# Nanobody substitutions against a DUF2190 family protein

Target, a DUF2190 family protein from Romboutsia: MARYIRKGDTVQKLNNTEQVILYGDVVKLSTRIGIAASTINPGEVGTVNIVGVYEIKAESDEVLAIGETVYLNESGNITKTVGNVVVGIAVEDKASGTPFARVKIG

Starting nanobody (VHH), numbered sequentially along the chain: QVQLVESGGGLVQPGGSLRLSCVDSRSSISYYVMNWYRQAPGKERELVAALFRDGSTFYADSVKGRFTISRDNAKNTVYLQMRDLKPEDTAVYYCNLRNPVRADDDPWGQGTQVTVSS

Backbone model:
Amino acid sequence: MARYIRKGDTVQKLNNTEQVILYGDVVKLSTRIGIAASTINPGEVGTVNIVGVYEIKAESDEVLAIGETVYLNESGNITKTVGNVVVGIAVEDKASGTPFARVKIG
Amino acid sequence: QVQLVESGGGLVQPGGSLRLSCVDSRSSISYYVMNWYRQAPGKERELVAALFRDGSTFYADSVKGRFTISRDNAKNTVYLQMRDLKPEDTAVYYCNLRNPVRADDDPWGQGTQVTVSS
């Protein structure tokens, strides 16, 4: 049924866009996200982290509790509003009026 | 080792202006989220302003409309322009650069003192 290959903390991702992906950028991977582990120029393949805890720009007026599922909205912000791009879970409480959240992806 | 140096603080009368600067000669600031925090005596350190890599900003409600965060990438410097200063703005101000990929805990610098008094 399954054969082990590797731990799976990263993927290799071709940047098939015309824009540079900067170190630390959120990278959309279909319905999930990763975090660029290096700058990836157009036409290049680069490493994207798909597991980890990250601090990511978030909707400032939303309150999050540890364990809540969070999504990436069209503004590129973490939100608890259900959407097509699942980020993961909040790993720290977030108060209203703060512009970033700590989330586990993967 | 990251070395952040804050400057531009001082004594100012209410309604006055100051411009704080923060310099890091060792790294390009354009890849970081840049923050200003302040800490008044007996209070917790609070986030005052943030400048995200996409150019968007955040301001605490207490300073909205009076403070402006900005950067000059050619000088590798982050600024906090403070206008219409009030006694409650009296605090030590600290800058902070956050690495978006690694959770490096840089030490807080000594900061720069801002005192607003008549």

None of these nanobodies was made or assayed, so every structure and binding effect is a computed prediction.

## Round 1: S56A

The starting design served as the template, and S56A in its CDR2 gave what was expected to be a much weaker binder. Ser56 had formed a hydrogen bond with target Lys57, whereas the alanine variant could not be placed reliably on the target. Alanine is essentially serine without the hydroxyl, so that polar group probably helped hold the lysine.

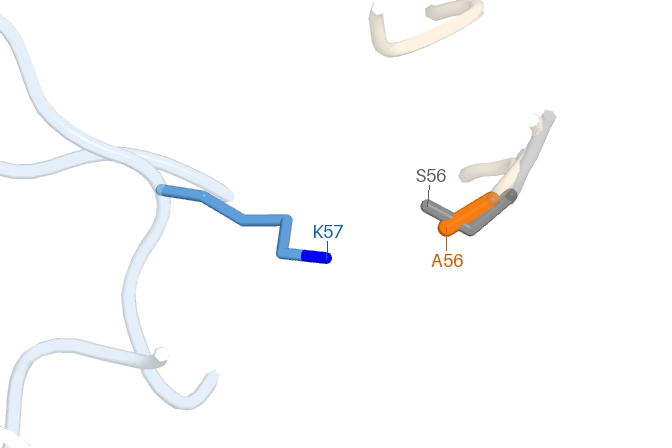
S56A beside target Lys57, with the old side chain in gray, the new one in orange and target residues in blue. Only one of the repeated predictions is pictured each time, with dashes for its possible hydrogen bonds; the discussion ignores those that don't recur across predictions.

## Round 2: D54I

With D54I, also in CDR2, the design was far inferior by the score. The template's Asp54 had made a salt bridge with target Lys57, and no dependable binding arrangement emerged with isoleucine. A branched hydrocarbon cannot balance a positive charge, which suggested that this part of the target needed a polar, preferably acidic, partner.

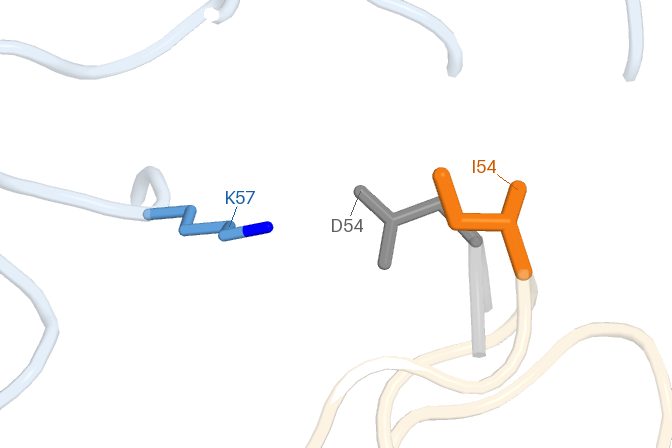
D54I and target Lys57, with the variant laid onto the earlier design's pose.

## Round 3: R98N

The CDR3 substitution R98N was expected to make a weaker binder. Binder Arg98 had rested against target Glu55 and formed a salt bridge with it, while also lying near the positive charge of target Arg102. The asparagine variant had no well-defined position on the target. Losing the bridge apparently cost more than was gained by relieving any repulsion.

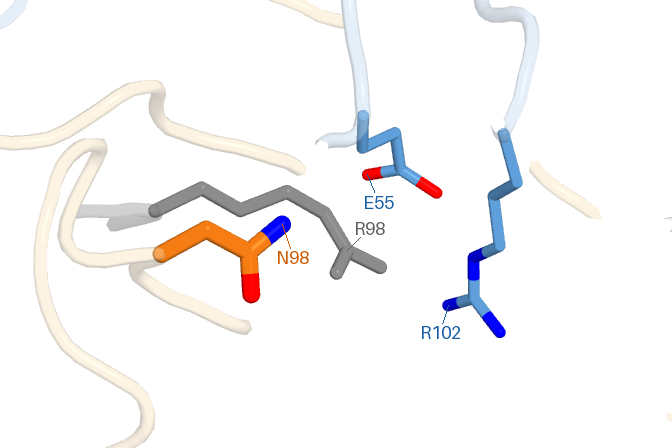
R98N with target Glu55 and Arg102.

## Round 4: S56T and R102G

S56T in CDR2 and R102G in CDR3 together produced an inferior design by the score. Binder Ser56 had hydrogen-bonded to target Lys57, and binder Arg102 had only grazed target Tyr23. The variant's placement was uncertain. Threonine keeps a hydroxyl but adds a methyl group that might crowd it, and glycine can loosen a loop, so either substitution could have been responsible.

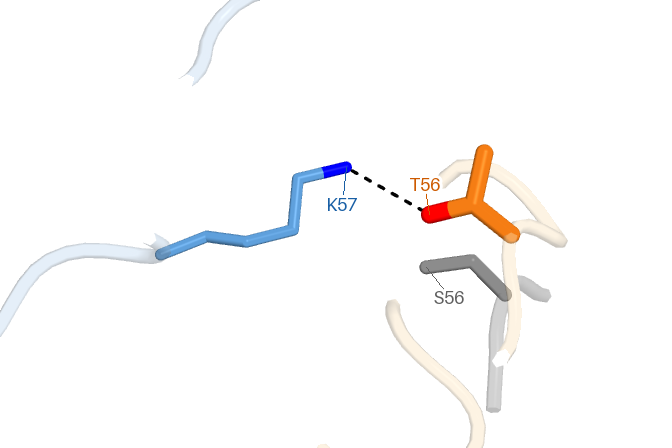
S56T next to target Lys57.

## Round 5: D54M and P100R

A much weaker binder was predicted when D54M in CDR2 was combined with P100R in CDR3. Binder Asp54 had supplied the salt bridge to target Lys57, while binder Pro100 had lightly brushed target Tyr23, Gly24 and Tyr54. No reliable complex was obtained. As in round 2, a hydrophobic side chain had replaced the acid, which may have been enough to explain the drop. The arginine's own effect could not be separated out.

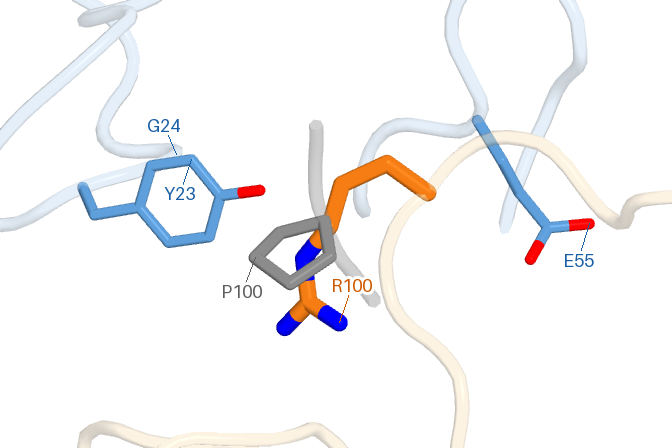
P100R near target Tyr23, Gly24 and Glu55, with the variant overlaid on the earlier design's pose.

## Round 6: F52W and V101R

F52W in CDR2 and V101R in CDR3 gave a design expected to be a stronger binder, and it became the template. Binder Trp52 lay against target Lys57 and Pro99, as the phenylalanine had, and binder Arg101 took over the valine's contact with target Tyr23. Binder Pro100 now settled against that tyrosine as well.

Tryptophan offers a broader face to a proline ring and a lysine's hydrocarbon stem, and arginine can lie along an aromatic ring. Both were plausible gains, but neither substitution was tried alone.

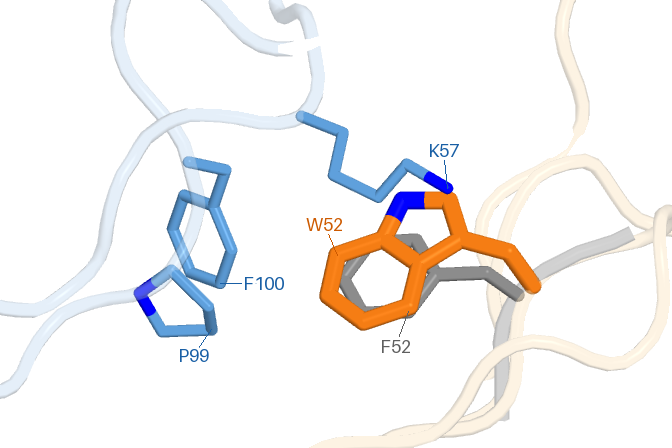
F52W among target Lys57, Pro99 and Phe100.

## Round 7: D106Y

By the score, D106Y in CDR3 was inferior to the new template. Neither the aspartate nor the tyrosine made a lasting contact with the target. Elsewhere, binder Phe58 lost its contact with target Gly97, and binder Pro100 came away from target Tyr23. The effect therefore seemed indirect, perhaps arising from a change in loop shape.

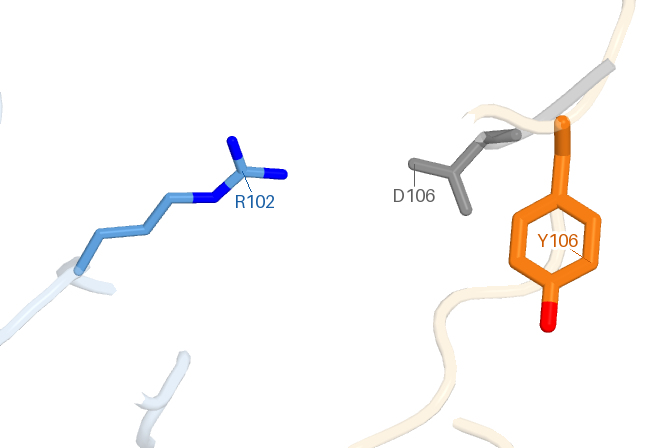
D106Y, shown with target Arg102.

## Round 8: Y32R

Y32R in CDR1 was expected to yield a weaker binder. The template's Tyr32 had skimmed target Glu55, Ile56 and Lys57, while the arginine found no consistent partner, even with the glutamate in the area. Binder Arg98 gained some packing against target Glu55. These contacts did not clearly explain the decline, though added positive charge near target Lys57 may have been unfavorable.

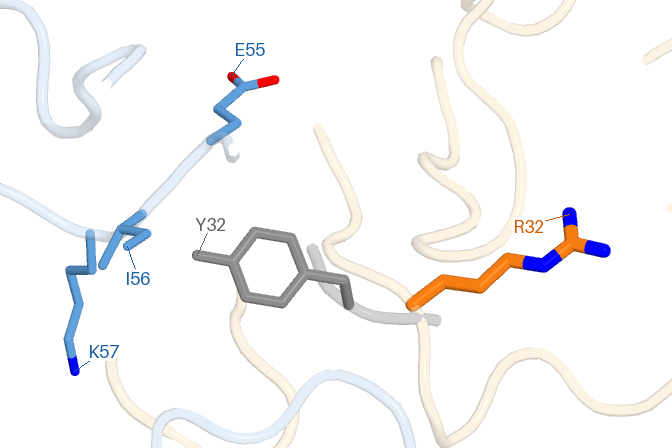
Y32R with target Glu55, Ile56 and Lys57.

## Round 9: R98F

The CDR3 substitution R98F left the design far inferior by the score. The salt bridge from binder Arg98 to target Glu55 disappeared, along with its proximity to target Arg102, and the phenylalanine made no stable contact in return. Binder Arg53 also lost its hydrogen bond to the backbone of target Tyr23.

Binder Pro100 gained a backbone hydrogen bond to that tyrosine and packing against target Gly24, but these evidently did not compensate. Together with round 3, this pointed to the value of a positive charge opposite target Glu55.

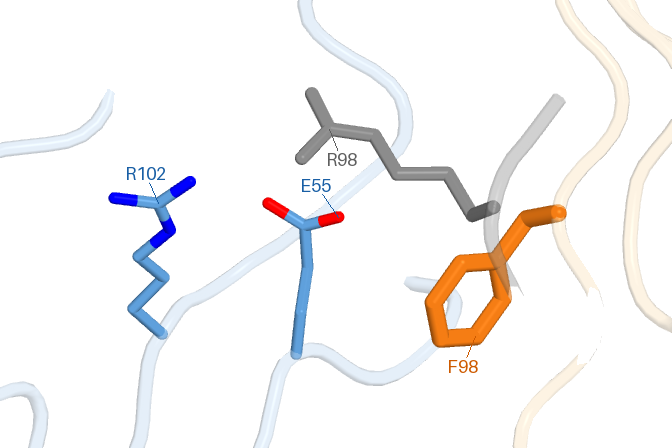
R98F alongside target Glu55 and Arg102.

## Round 10: Y32I

Y32I in CDR1 gave a superior design by the score and was carried into the template. Where the tyrosine had skimmed target Glu55, Ile56 and Lys57, the isoleucine only brushed target Gly24. Binder Val33 and Trp52 both gained packing against target Phe100, although binder Arg101 lost its contact with target Tyr23.

A compact, uncharged side chain may have let its neighbors close in on the target's phenylalanine. The long, charged arginine tried in round 8 had brought no such gain.

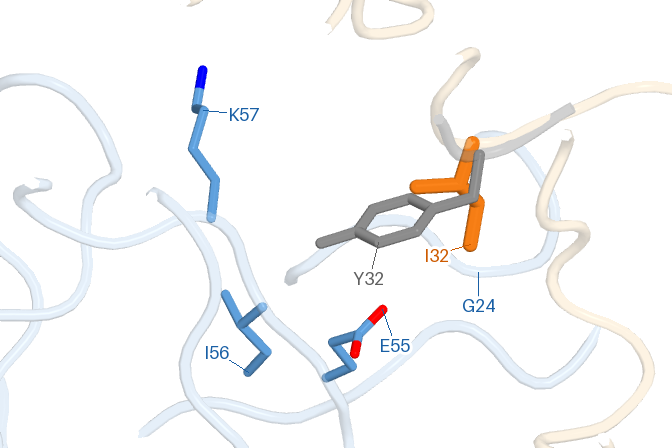
Y32I with target Gly24, Glu55, Ile56 and Lys57.

## Round 11: P100L

The variant carrying P100L in CDR3 was expected to be a weaker binder. Binder Pro100 had packed against target Tyr23, and leucine kept that contact while also reaching target Gly24. The wider contact did not account for the loss. Proline restricts the backbone, and that stiffness may have mattered more to the loop than extra hydrophobic surface.

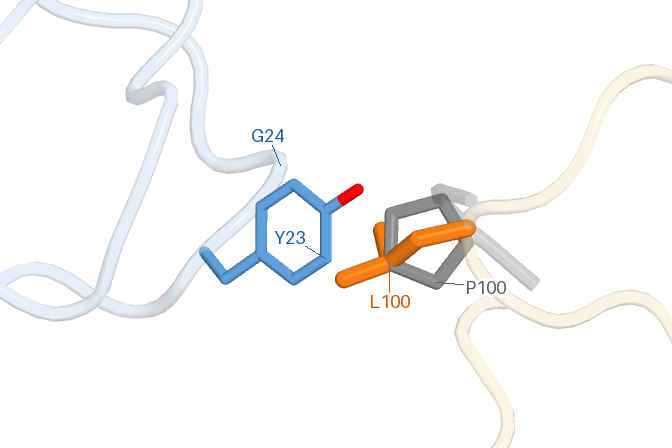
P100L beside target Tyr23 and Gly24.

## Round 12: R98M and P100M

Pairing R98M with P100M in CDR3 made the design far inferior by the score. Binder Met98 lay against target Glu55 and Phe100 but could not reproduce the arginine's salt bridge. Binder Met100 spread beyond the proline's contact with target Tyr23 to reach Gly24, Ile35 and Tyr54.

The additional packing did not rescue a design that had given up both a charge pair and a rigid loop residue. Earlier single substitutions at each position had been unfavorable, so both may have contributed.

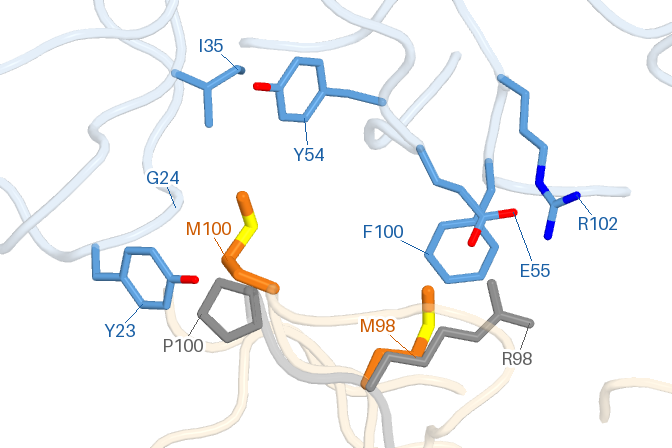
R98M and P100M with target Tyr23, Gly24, Ile35, Tyr54, Glu55, Phe100 and Arg102.

## Round 13: R53E and D54T

R53E and D54T, adjacent in CDR2, were expected to make a much weaker binder. Binder Arg53 had packed against target Leu22, hydrogen-bonded to the backbone of target Tyr23 and formed a salt bridge with target Asp25. Binder Asp54 had paired with target Lys57.

The variant had no trustworthy bound position. Glutamate would bring a negative charge toward target Asp25, and threonine would leave the lysine without its acidic partner. Both probably hurt, though their shares were unresolved.

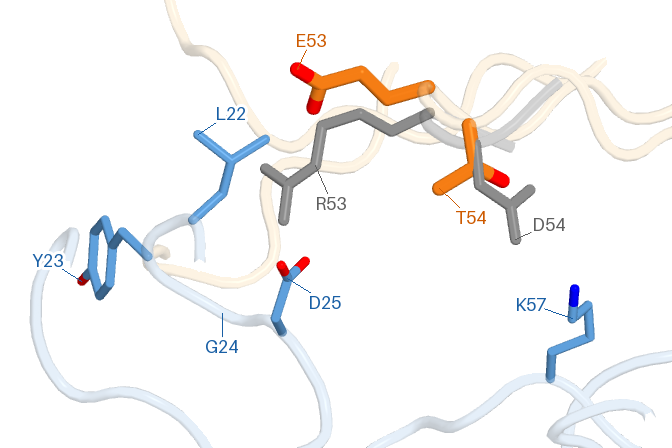
R53E and D54T with target Leu22, Tyr23, Gly24, Asp25 and Lys57, the variant superimposed on the earlier design's pose.

## Round 14: F58D

The design with F58D in CDR2 came out far inferior by the score. Binder Phe58 had covered target Ser60 and Pro99, and with aspartate the complex could not be modelled with confidence. A short, charged side chain prefers water and was probably a poor substitute for an aromatic face against a proline ring.

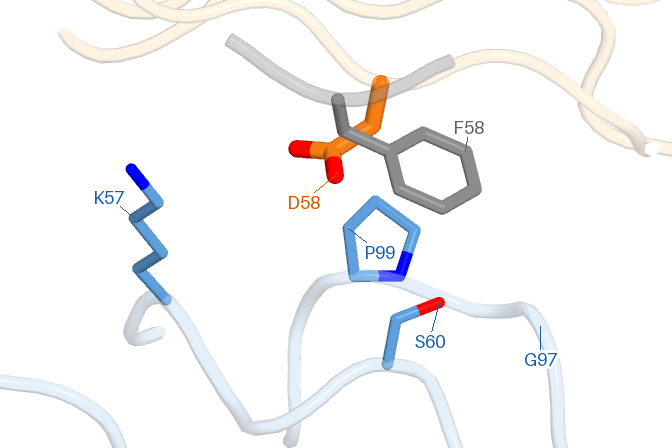
F58D near target Lys57, Ser60, Gly97 and Pro99.

## Round 15: W52D

After W52D in CDR2, the nanobody was expected to be a much weaker binder. Its Trp52 had spanned target Lys57, Pro99 and Phe100, whereas the aspartate variant found no convincing placement. Although an acid could in principle pair with the lysine, this position seemed to need a broad ring, as both phenylalanine and tryptophan had provided.

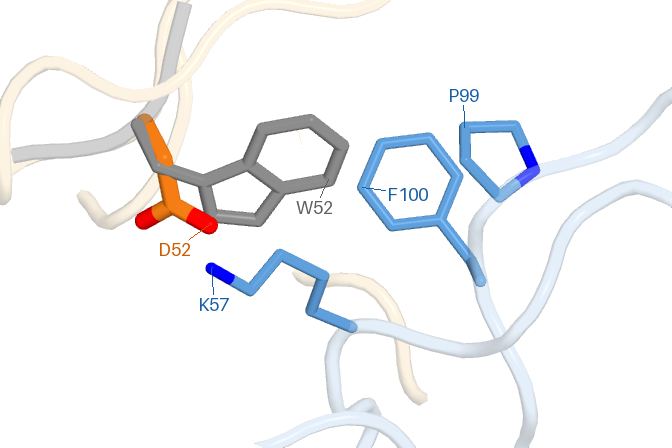
W52D with target Lys57, Pro99 and Phe100, the variant placed on the earlier design's pose.

## Round 16: F58P

F58P in CDR2 was far inferior to the template by the score. Binder Phe58 had rested on target Ser60 and Pro99, and the proline variant's position on the target was unresolved. Proline is nonpolar, but it lacks phenylalanine's reach and can disrupt a strand's backbone hydrogen bonds. As with aspartate, losing the aromatic ring was a likely cause.

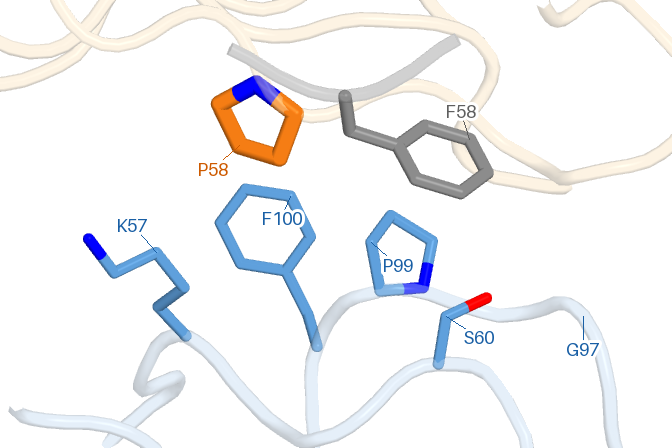
F58P with target Lys57, Ser60, Gly97, Pro99 and Phe100.

## Round 17: N99S

N99S in CDR3 was expected to give a stronger binder and was kept. Neither asparagine nor serine made a persistent contact with the target, and binder Leu47 in the framework lost its packing against target Phe100. The contacts did not explain the improvement, though a smaller side chain may have suited the loop's shape.

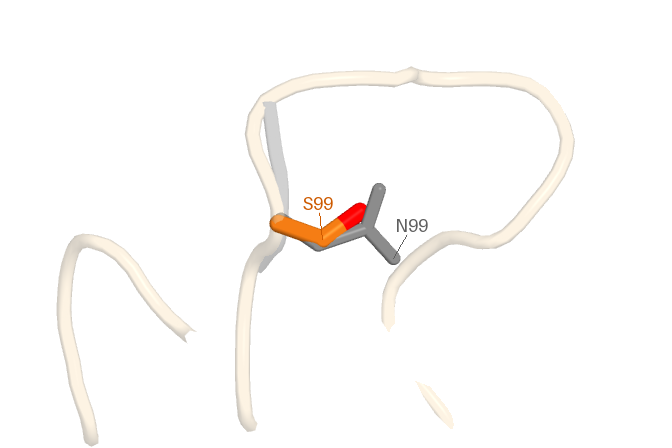
N99S, with no target residue close enough to be drawn.

## What the predictions favor

The best design overall carried Y32I, F52W, N99S and V101R. It was far superior to the starting nanobody by the score, and its interface was predicted with confidence.

Final sequence: QVQLVESGGGLVQPGGSLRLSCVDSRSSISYIVMNWYRQAPGKERELVAALWRDGSTFYADSVKGRFTISRDNAKNTVYLQMRDLKPEDTAVYYCNLRSPRRADDDPWGQGTQVTVSS

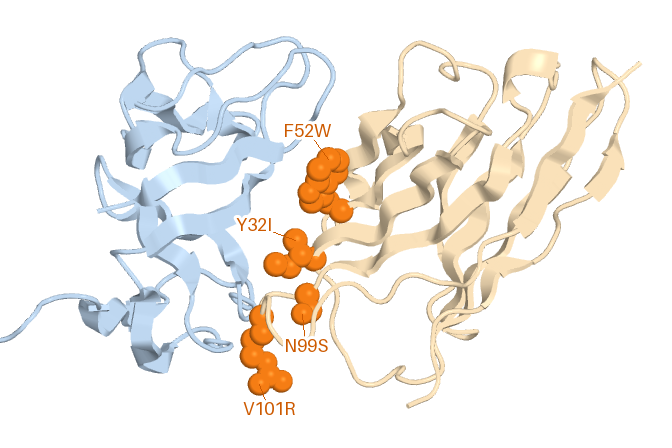
The final complex, with the target in pale blue, the binder in pale orange and side chains that differ from the start as orange spheres.

The predictions favored nonpolar cover for target Pro99 and Phe100. Binder Trp52 touched both, Leu47 and Phe58 lay against the proline, and Val33 and Arg98 met the phenylalanine. Aromatic side chains were preferred at binder positions 52 and 58, and a compact hydrophobic one at position 32.

Around that patch, the models favored matched polar partners. Target Lys57 took a salt bridge from binder Asp54 and a hydrogen bond from binder Ser56. Target Glu55 paired with binder Arg98, and target Asp25 with binder Arg53, whose substitution was tried only alongside another. Binder Pro100 and Arg101 rested against target Tyr23, with the proline preferred to larger, more flexible residues. Binder Arg102 ended up near target Arg102, a like-charge pairing whose cost was never isolated.

The predictions argued against removing these salt bridges or the serine hydroxyl, replacing the CDR2 aromatics with acids or proline, and putting arginine at binder position 32 or tyrosine at 106. They also disfavored trading a charge pair or a rigid loop residue for more hydrophobic contact.